# A helical minibinder for a DUF424 domain-containing protein

A phenylalanine on a loop marks one edge of this site on a DUF424 domain-containing protein from Thermoprotei. Beside it lie largely hydrophobic strands and short helices, which an 83-residue minibinder covers with two helices of its own. All structures and binding effects here are a prediction model's estimates, and none has been measured.

Target sequence: MIHLTEDLVYVKVHKTEEDESGFGSVVAVCDKDLLGRTFRENEVILTINAEFFEGFLTTLDEALEYIRRAAIAVLVGEKAVSKAVSEGLVHPEAVLTVEGIPHAQIVKV

Starting binder: QEEEDEKSIMEEMKENMRKYIEILKRFFKKDEDDEDDDEEMEIIRELFQYFYQMFRSFWEKNAGDNEEFKELFEELVDIFEEQ

Each candidate is made from the baseline, the best design so far, and compared with it. Mutations are always in the binder, and target residues are marked as such.

## Asn16Gln/Met54Tyr/Glu60Lys

Predicted binding is stronger, and this candidate becomes the baseline. On helix 2, Tyr54 keeps most of methionine's packing, against target Leu96, His103 and Gln105, and adds a hydrogen bond to the target's Ala94 backbone. Lys60 replaces an acid beside target Glu43 and forms a salt bridge. Gln16, on helix 1, remains peripheral. Either new interaction could explain the gain.

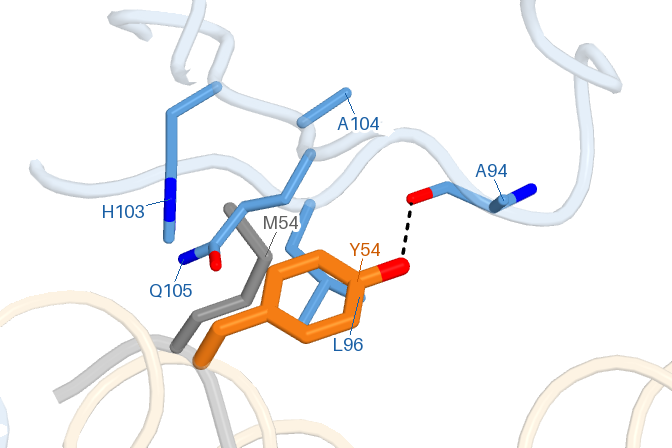
Met54Tyr beside target Ala94, Leu96, His103 and Gln105, with the old side chain gray, the new one orange and target residues blue. Throughout, dashed lines are the polar contacts of just the one model drawn; the discussion ignores those that don't recur across predictions.

## Phe51Ala/Ser57Gln

This candidate is expected to be a stronger binder, and both mutations carry forward. Serine hardly reaches the target, whereas the longer Gln57 lies against target Val44 and Leu96 and hydrogen-bonds to its His103 and Thr97 backbone. Ala51 gives up phenylalanine's packing on target Ile72, Gln105 and Val107. Glutamine's reach plausibly supplies the gain, though neither mutation is tested alone.

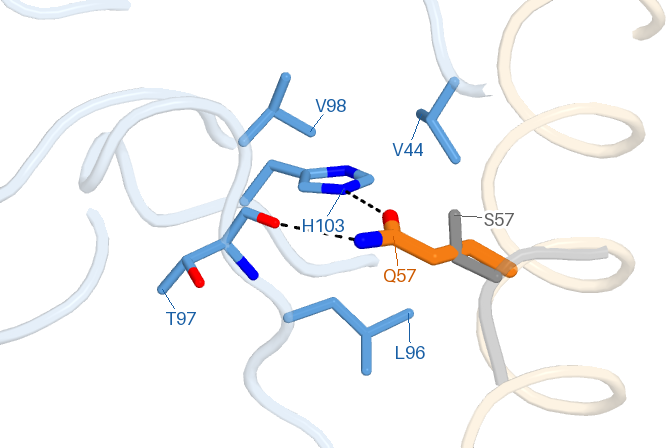
Ser57Gln among target Val44, Leu96, Thr97 and His103.

## Ile9Leu/Tyr50Phe

Predicted binding is about the same, so the baseline stays. Phe50 still fills the hydrophobic patch of target Leu46, Phe52, Phe53 and Val74, but loses the hydrogen bonds to the target's Thr47 and Asn49 backbone. The ring appears to matter more than the hydroxyl. Leu9 loses contact with target Ala94.

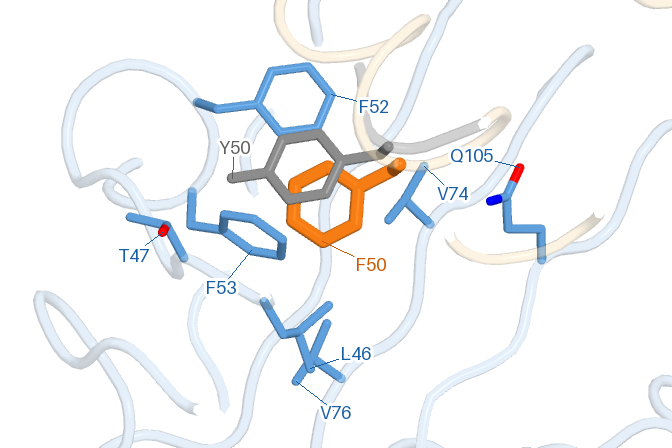
Tyr50Phe with target Leu46, Thr47, Phe52, Phe53 and Val74.

## Ile23Met/Phe55Gln

Predicted binding is far weaker, and the pair is dropped. In the baseline, Ile23 rests on target Phe23 and Ile72, while Phe55 only grazes target Gln105. The candidate cannot be placed reliably on the target, so its contacts are unknown. Flexible methionine may fit poorly, or losing Phe55 may disturb the binder's own packing.

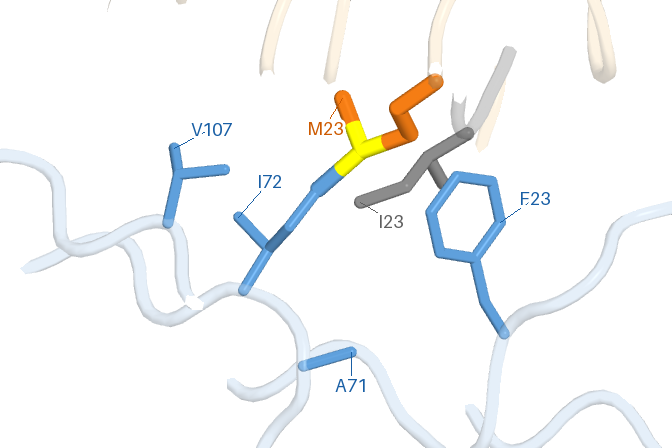
Ile23Met near target Phe23, Ile72 and Val107.

## Tyr54Thr/Lys60Tyr

Expected binding is essentially unchanged, and the baseline holds. Thr54 trades tyrosine's packing and hydrogen bond for a hydrogen bond to target Gln105. Tyr60 gives up the salt bridge and touches target Asn42. New contacts elsewhere, including Lys19 bonding to the target's Val107 backbone, may compensate.

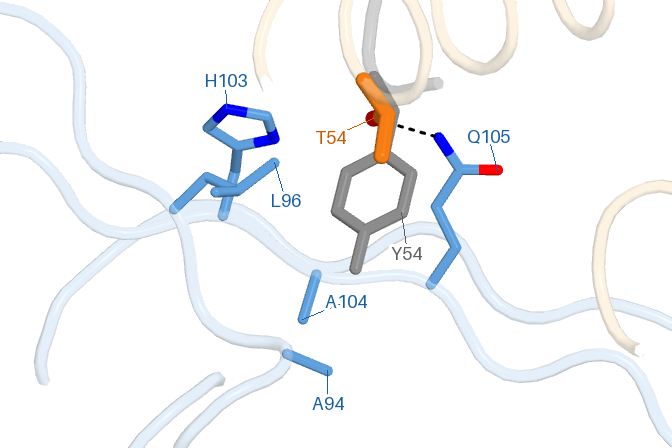
Tyr54Thr beside target Ala94, Leu96, His103 and Gln105.

## Arg26Lys/Lys30Gln

Predicted binding stays level, and neither mutation is kept. At the end of helix 1, Lys26 loses arginine's hydrogen bond to the target's Ser21 backbone and its packing on target Phe23. Position 30 only skims the target loop with either residue. These edge contacts seem to contribute little.

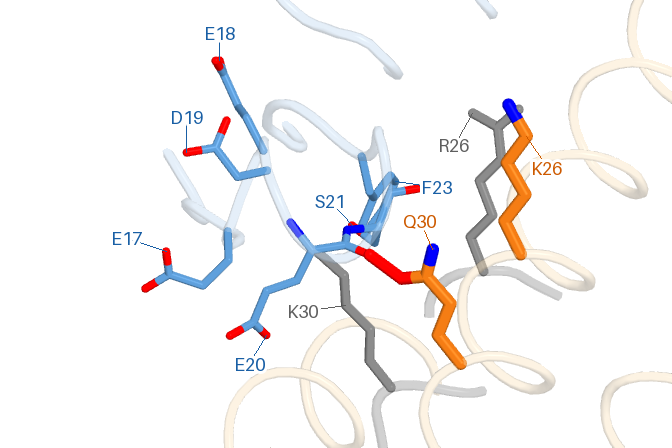
Arg26Lys/Lys30Gln along the target loop containing Glu17, Glu20, Ser21 and Phe23.

## Gln16Tyr/Tyr54Met

This candidate is expected to be a far weaker binder and is set aside. Tyr16 gains packing on target Val107. Met54 loses the bond to target Ala94 and contact with target His103 and Ala104, and Gln57 also loses its bond to that histidine. Disruption there may contribute, but threonine at 54 is tolerated, so crowding by Tyr16 is also possible.

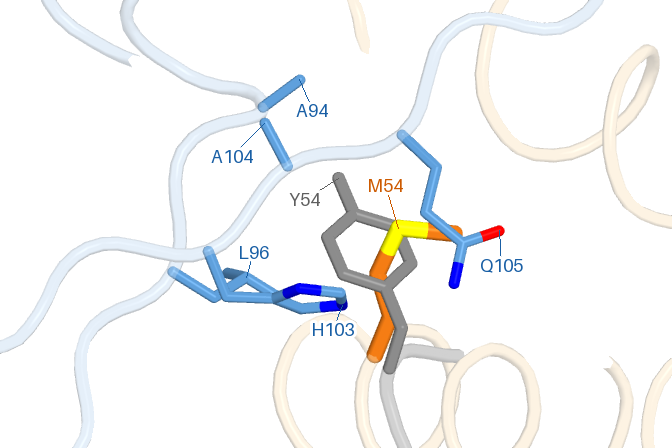
Tyr54Met with target Ala94, Leu96, His103 and Ala104.

## Lys19Tyr/Leu47Ile/Arg56His

Predicted binding is comparable, leaving the baseline in place. Ile47 keeps target Val26 and Phe52 but exchanges target Ile72 for Phe23. Tyr19 adds contact with target Ile72, which the binder's Ile23 loses. His56 stays against target Glu43 without arginine's salt bridge. Hydrophobic coverage seems mostly redistributed.

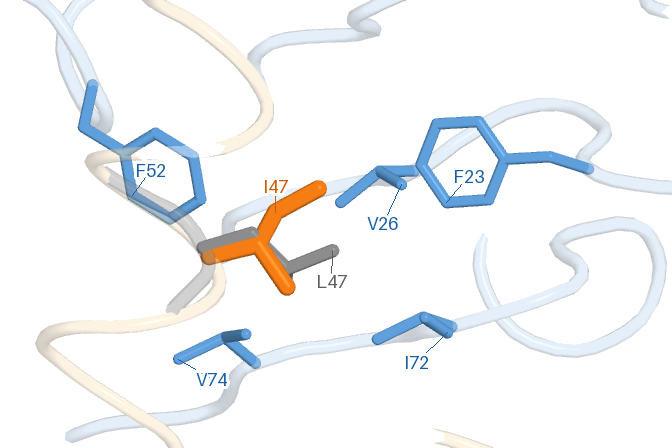
Leu47Ile among target Phe23, Val26, Phe52 and Ile72.

## Lys30His/Ile43Asn

Expected binding barely moves, and the pair is not kept. Asn43, on helix 2, retains isoleucine's contact with target His14 and adds a hydrogen bond, while His30 settles against target Glu17. A bond that competes with water may bring little net benefit.

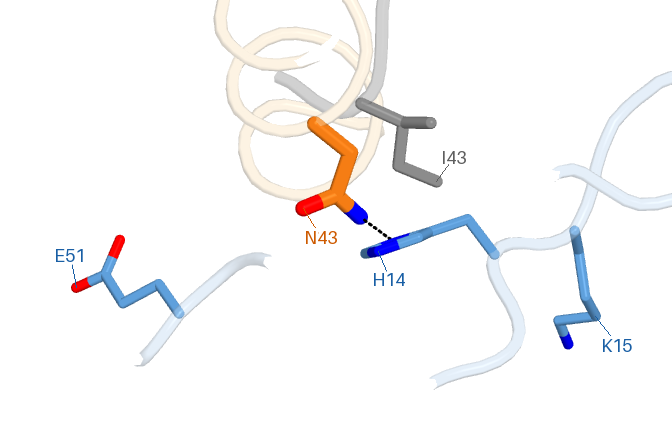
Ile43Asn near target His14, Lys15 and Glu51.

## Arg26Lys/Gln53Asn

Predicted binding again matches the baseline, which stays. Lys26 touches target Ser21 but lacks arginine's hydrogen bond. Asn53 bonds to the target's Ile45 backbone, which glutamine only brushes. The changes may cancel, or both may be minor.

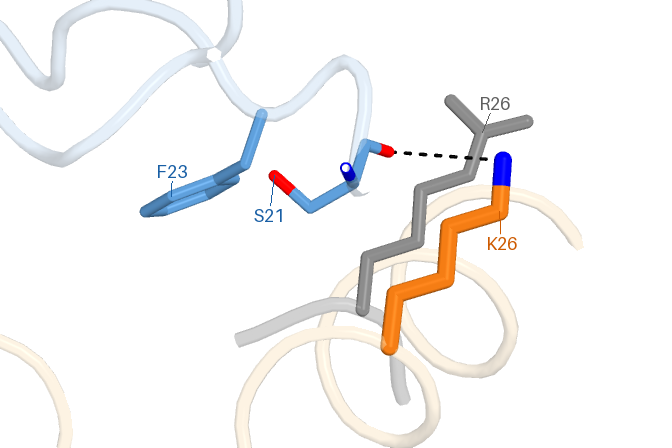
Arg26Lys beside target Ser21 and Phe23.

## Ile9Thr/Lys30Arg/Glu40Asp

This candidate is expected to bind about as well and is not adopted. Thr9 loses packing on target His91 but hydrogen-bonds to target Glu93. Arg30 makes no lasting contact. The shorter Asp40 replaces a like-charge encounter with target Glu17 by a bond to its backbone. These rim positions appear permissive.

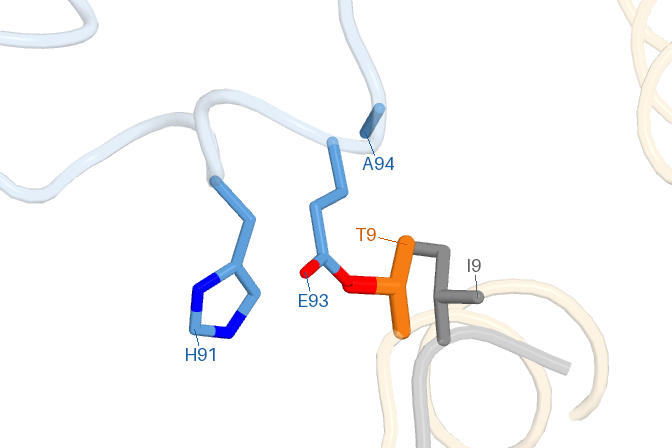
Ile9Thr with target His91, Glu93 and Ala94.

## Tyr20Phe/Ile43Phe

Predicted binding is stronger, making this the new baseline. Where isoleucine touches only target His14, the larger Phe43 also reaches target Val26 and Phe52. Phe20, on helix 1, keeps packing on target Ile72 and Val107 while losing the hydrogen bond to target Gln105. Gln16 now bonds to the target's Val107 backbone, and Glu40 no longer sits close to target Glu17. Broader hydrophobic coverage is a plausible cause, but the mutations are not separated.

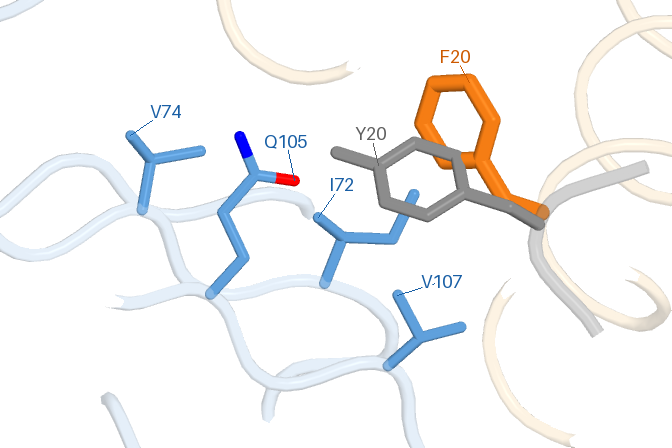
Tyr20Phe beside target Ile72, Gln105 and Val107.

## Gln53Asn/Ile79Val

Expected binding is unchanged, and the baseline is retained. Asn53 again bonds to the target's Ile45 backbone and now packs on target Val44, both barely reached by glutamine. Position 79, on helix 3, has no steady contact either way. The contacts do not explain the lack of gain.

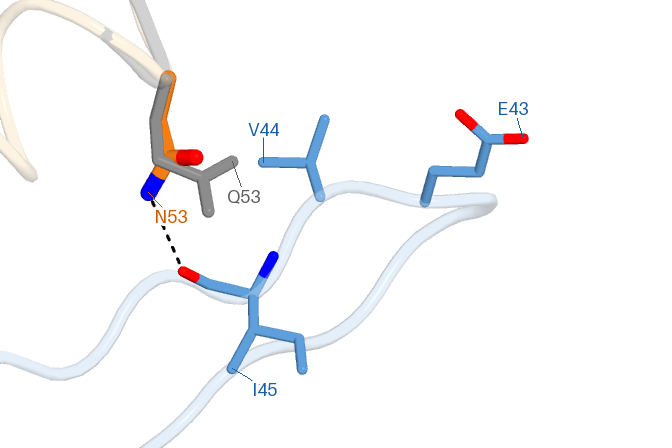
Gln53Asn near target Glu43, Val44 and Ile45.

## Phe27Leu/Tyr50Phe

Predicted binding remains similar, so neither mutation carries forward. Leu27 largely withdraws from target Thr16 and Phe23, where phenylalanine packs. Phe50 again preserves the ring's hydrophobic contacts without the hydrogen bonds, supporting the idea that packing is this position's main job.

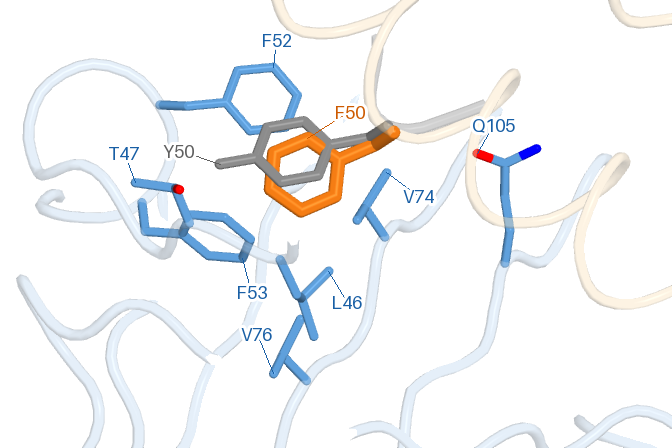
Tyr50Phe with target Leu46, Phe52, Phe53 and Val74.

## Phe20Tyr/Phe27Ile/Phe58His

This candidate is expected to be a weaker binder and is discarded. Tyr20 regains its bond to target Gln105, while Gln16 loses its bond to the target's Val107 backbone. Ile27 keeps target Phe23 but loses target Thr16. His58 packs on target Ala94 and Leu96, which is more than phenylalanine does, and bonds to the alanine's backbone. Placing polar groups against hydrophobic surface may cost more than these bonds return.

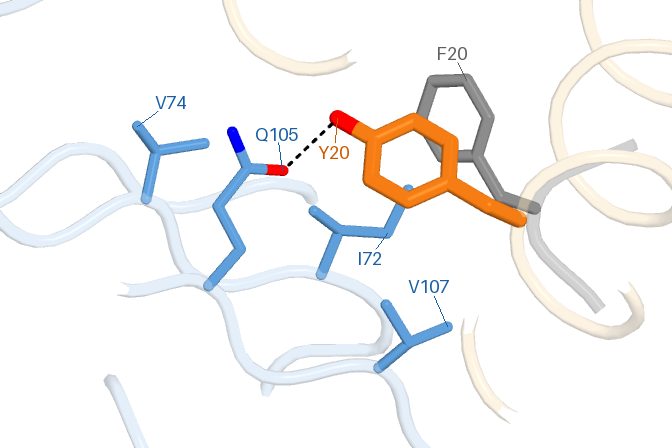
Phe20Tyr with target Ile72, Val74, Gln105 and Val107.

## Phe55Trp/Arg56Ile

Predicted binding is weaker, and the baseline stands. Trp55 reaches target Val107, where phenylalanine only grazes target Gln105. Ile56 loses both packing and the salt bridge with target Glu43. The earlier His56 candidate tolerates losing that bridge, so the cause may be complete loss of contact or tryptophan's bulk.

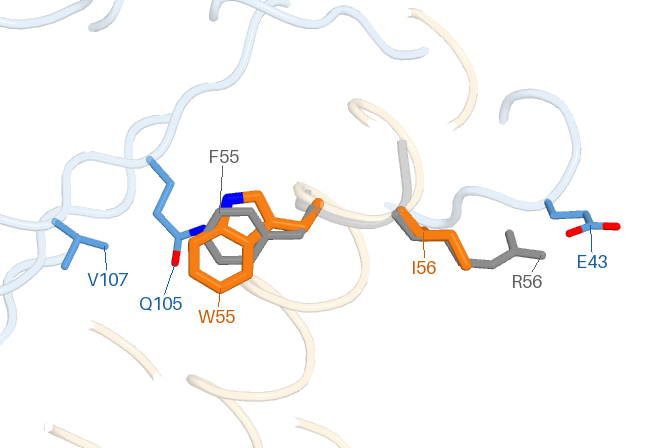
Phe55Trp/Arg56Ile with target Glu43, Gln105 and Val107.

## Tyr50Phe/Tyr54Asp

Predicted binding is far weaker, and the candidate is dropped. Phe50 keeps its hydrophobic patch and loses its hydrogen bonds. Asp54 still touches target Leu96 and Gln105 but loses target Ala94, His103 and Ala104, while Gln16 and Phe20 lose interactions with target Val107. Since Phe50 is tolerated in earlier candidates, the likelier cause is an unpaired charge beside the target's leucine.

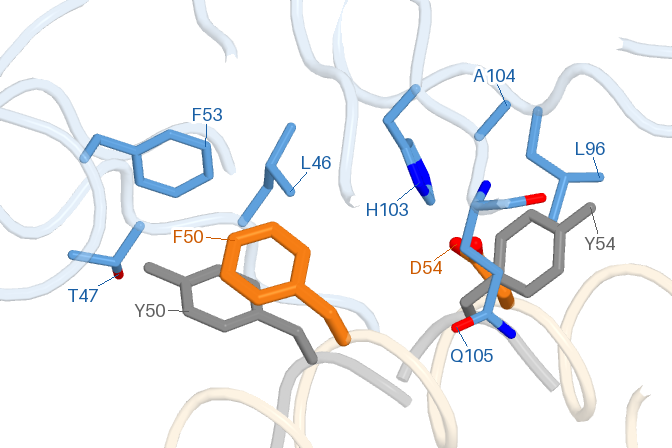
Tyr50Phe/Tyr54Asp with target Leu46, Phe53, Leu96, His103 and Gln105.

## The resulting design

The best design carries Asn16Gln/Tyr20Phe/Ile43Phe/Phe51Ala/Met54Tyr/Ser57Gln/Glu60Lys. Its predicted binding is far stronger than the starting binder's, and its interface is modelled with confidence.

Final binder: QEEEDEKSIMEEMKEQMRKFIEILKRFFKKDEDDEDDDEEMEFIRELFQYAYQYFRQFWKKNAGDNEEFKELFEELVDIFEEQ

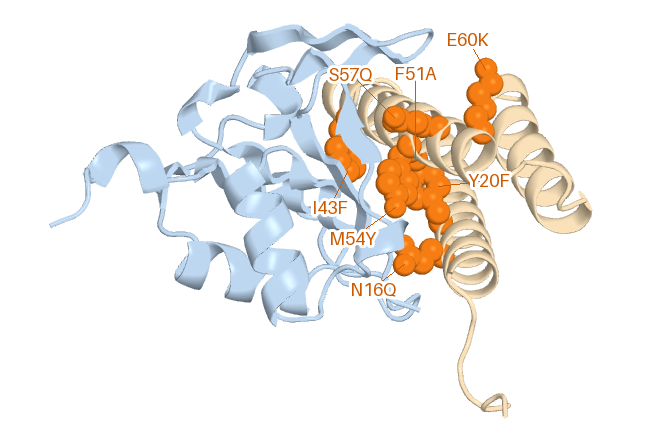
The final complex, with the target pale blue, the binder pale orange and side chains that differ from the start as orange spheres.

## What the target wants

The predictions favor a hydrophobic center. On binder helix 2, Phe43, Leu47 and an aromatic ring at 50 cover the surface around target Val26 and Phe52. On helix 1, Phe20 and Ile23 cover target Phe23, Ile72 and Val107. Position 51 can be small.

Near target Leu96 and His103, the favored design pairs an uncharged hydroxyl-bearing residue at 54 with glutamine at 57, both able to hydrogen-bond. Basic residues at 56 and 60 complement target Glu43, though either salt bridge can be lost in some combinations. Binder positions 9, 26, 30 and 53 accept the substitutions tried, and extra hydrogen bonds at the rim bring no evident gain.

The predictions argue against aspartate at 54, and against the combinations Ile23Met/Phe55Gln, Gln16Tyr/Tyr54Met and Phe20Tyr/Phe27Ile/Phe58His. Both candidates that replace Phe55 are expected to bind more weakly, so keeping it is prudent, although its own contribution is never isolated.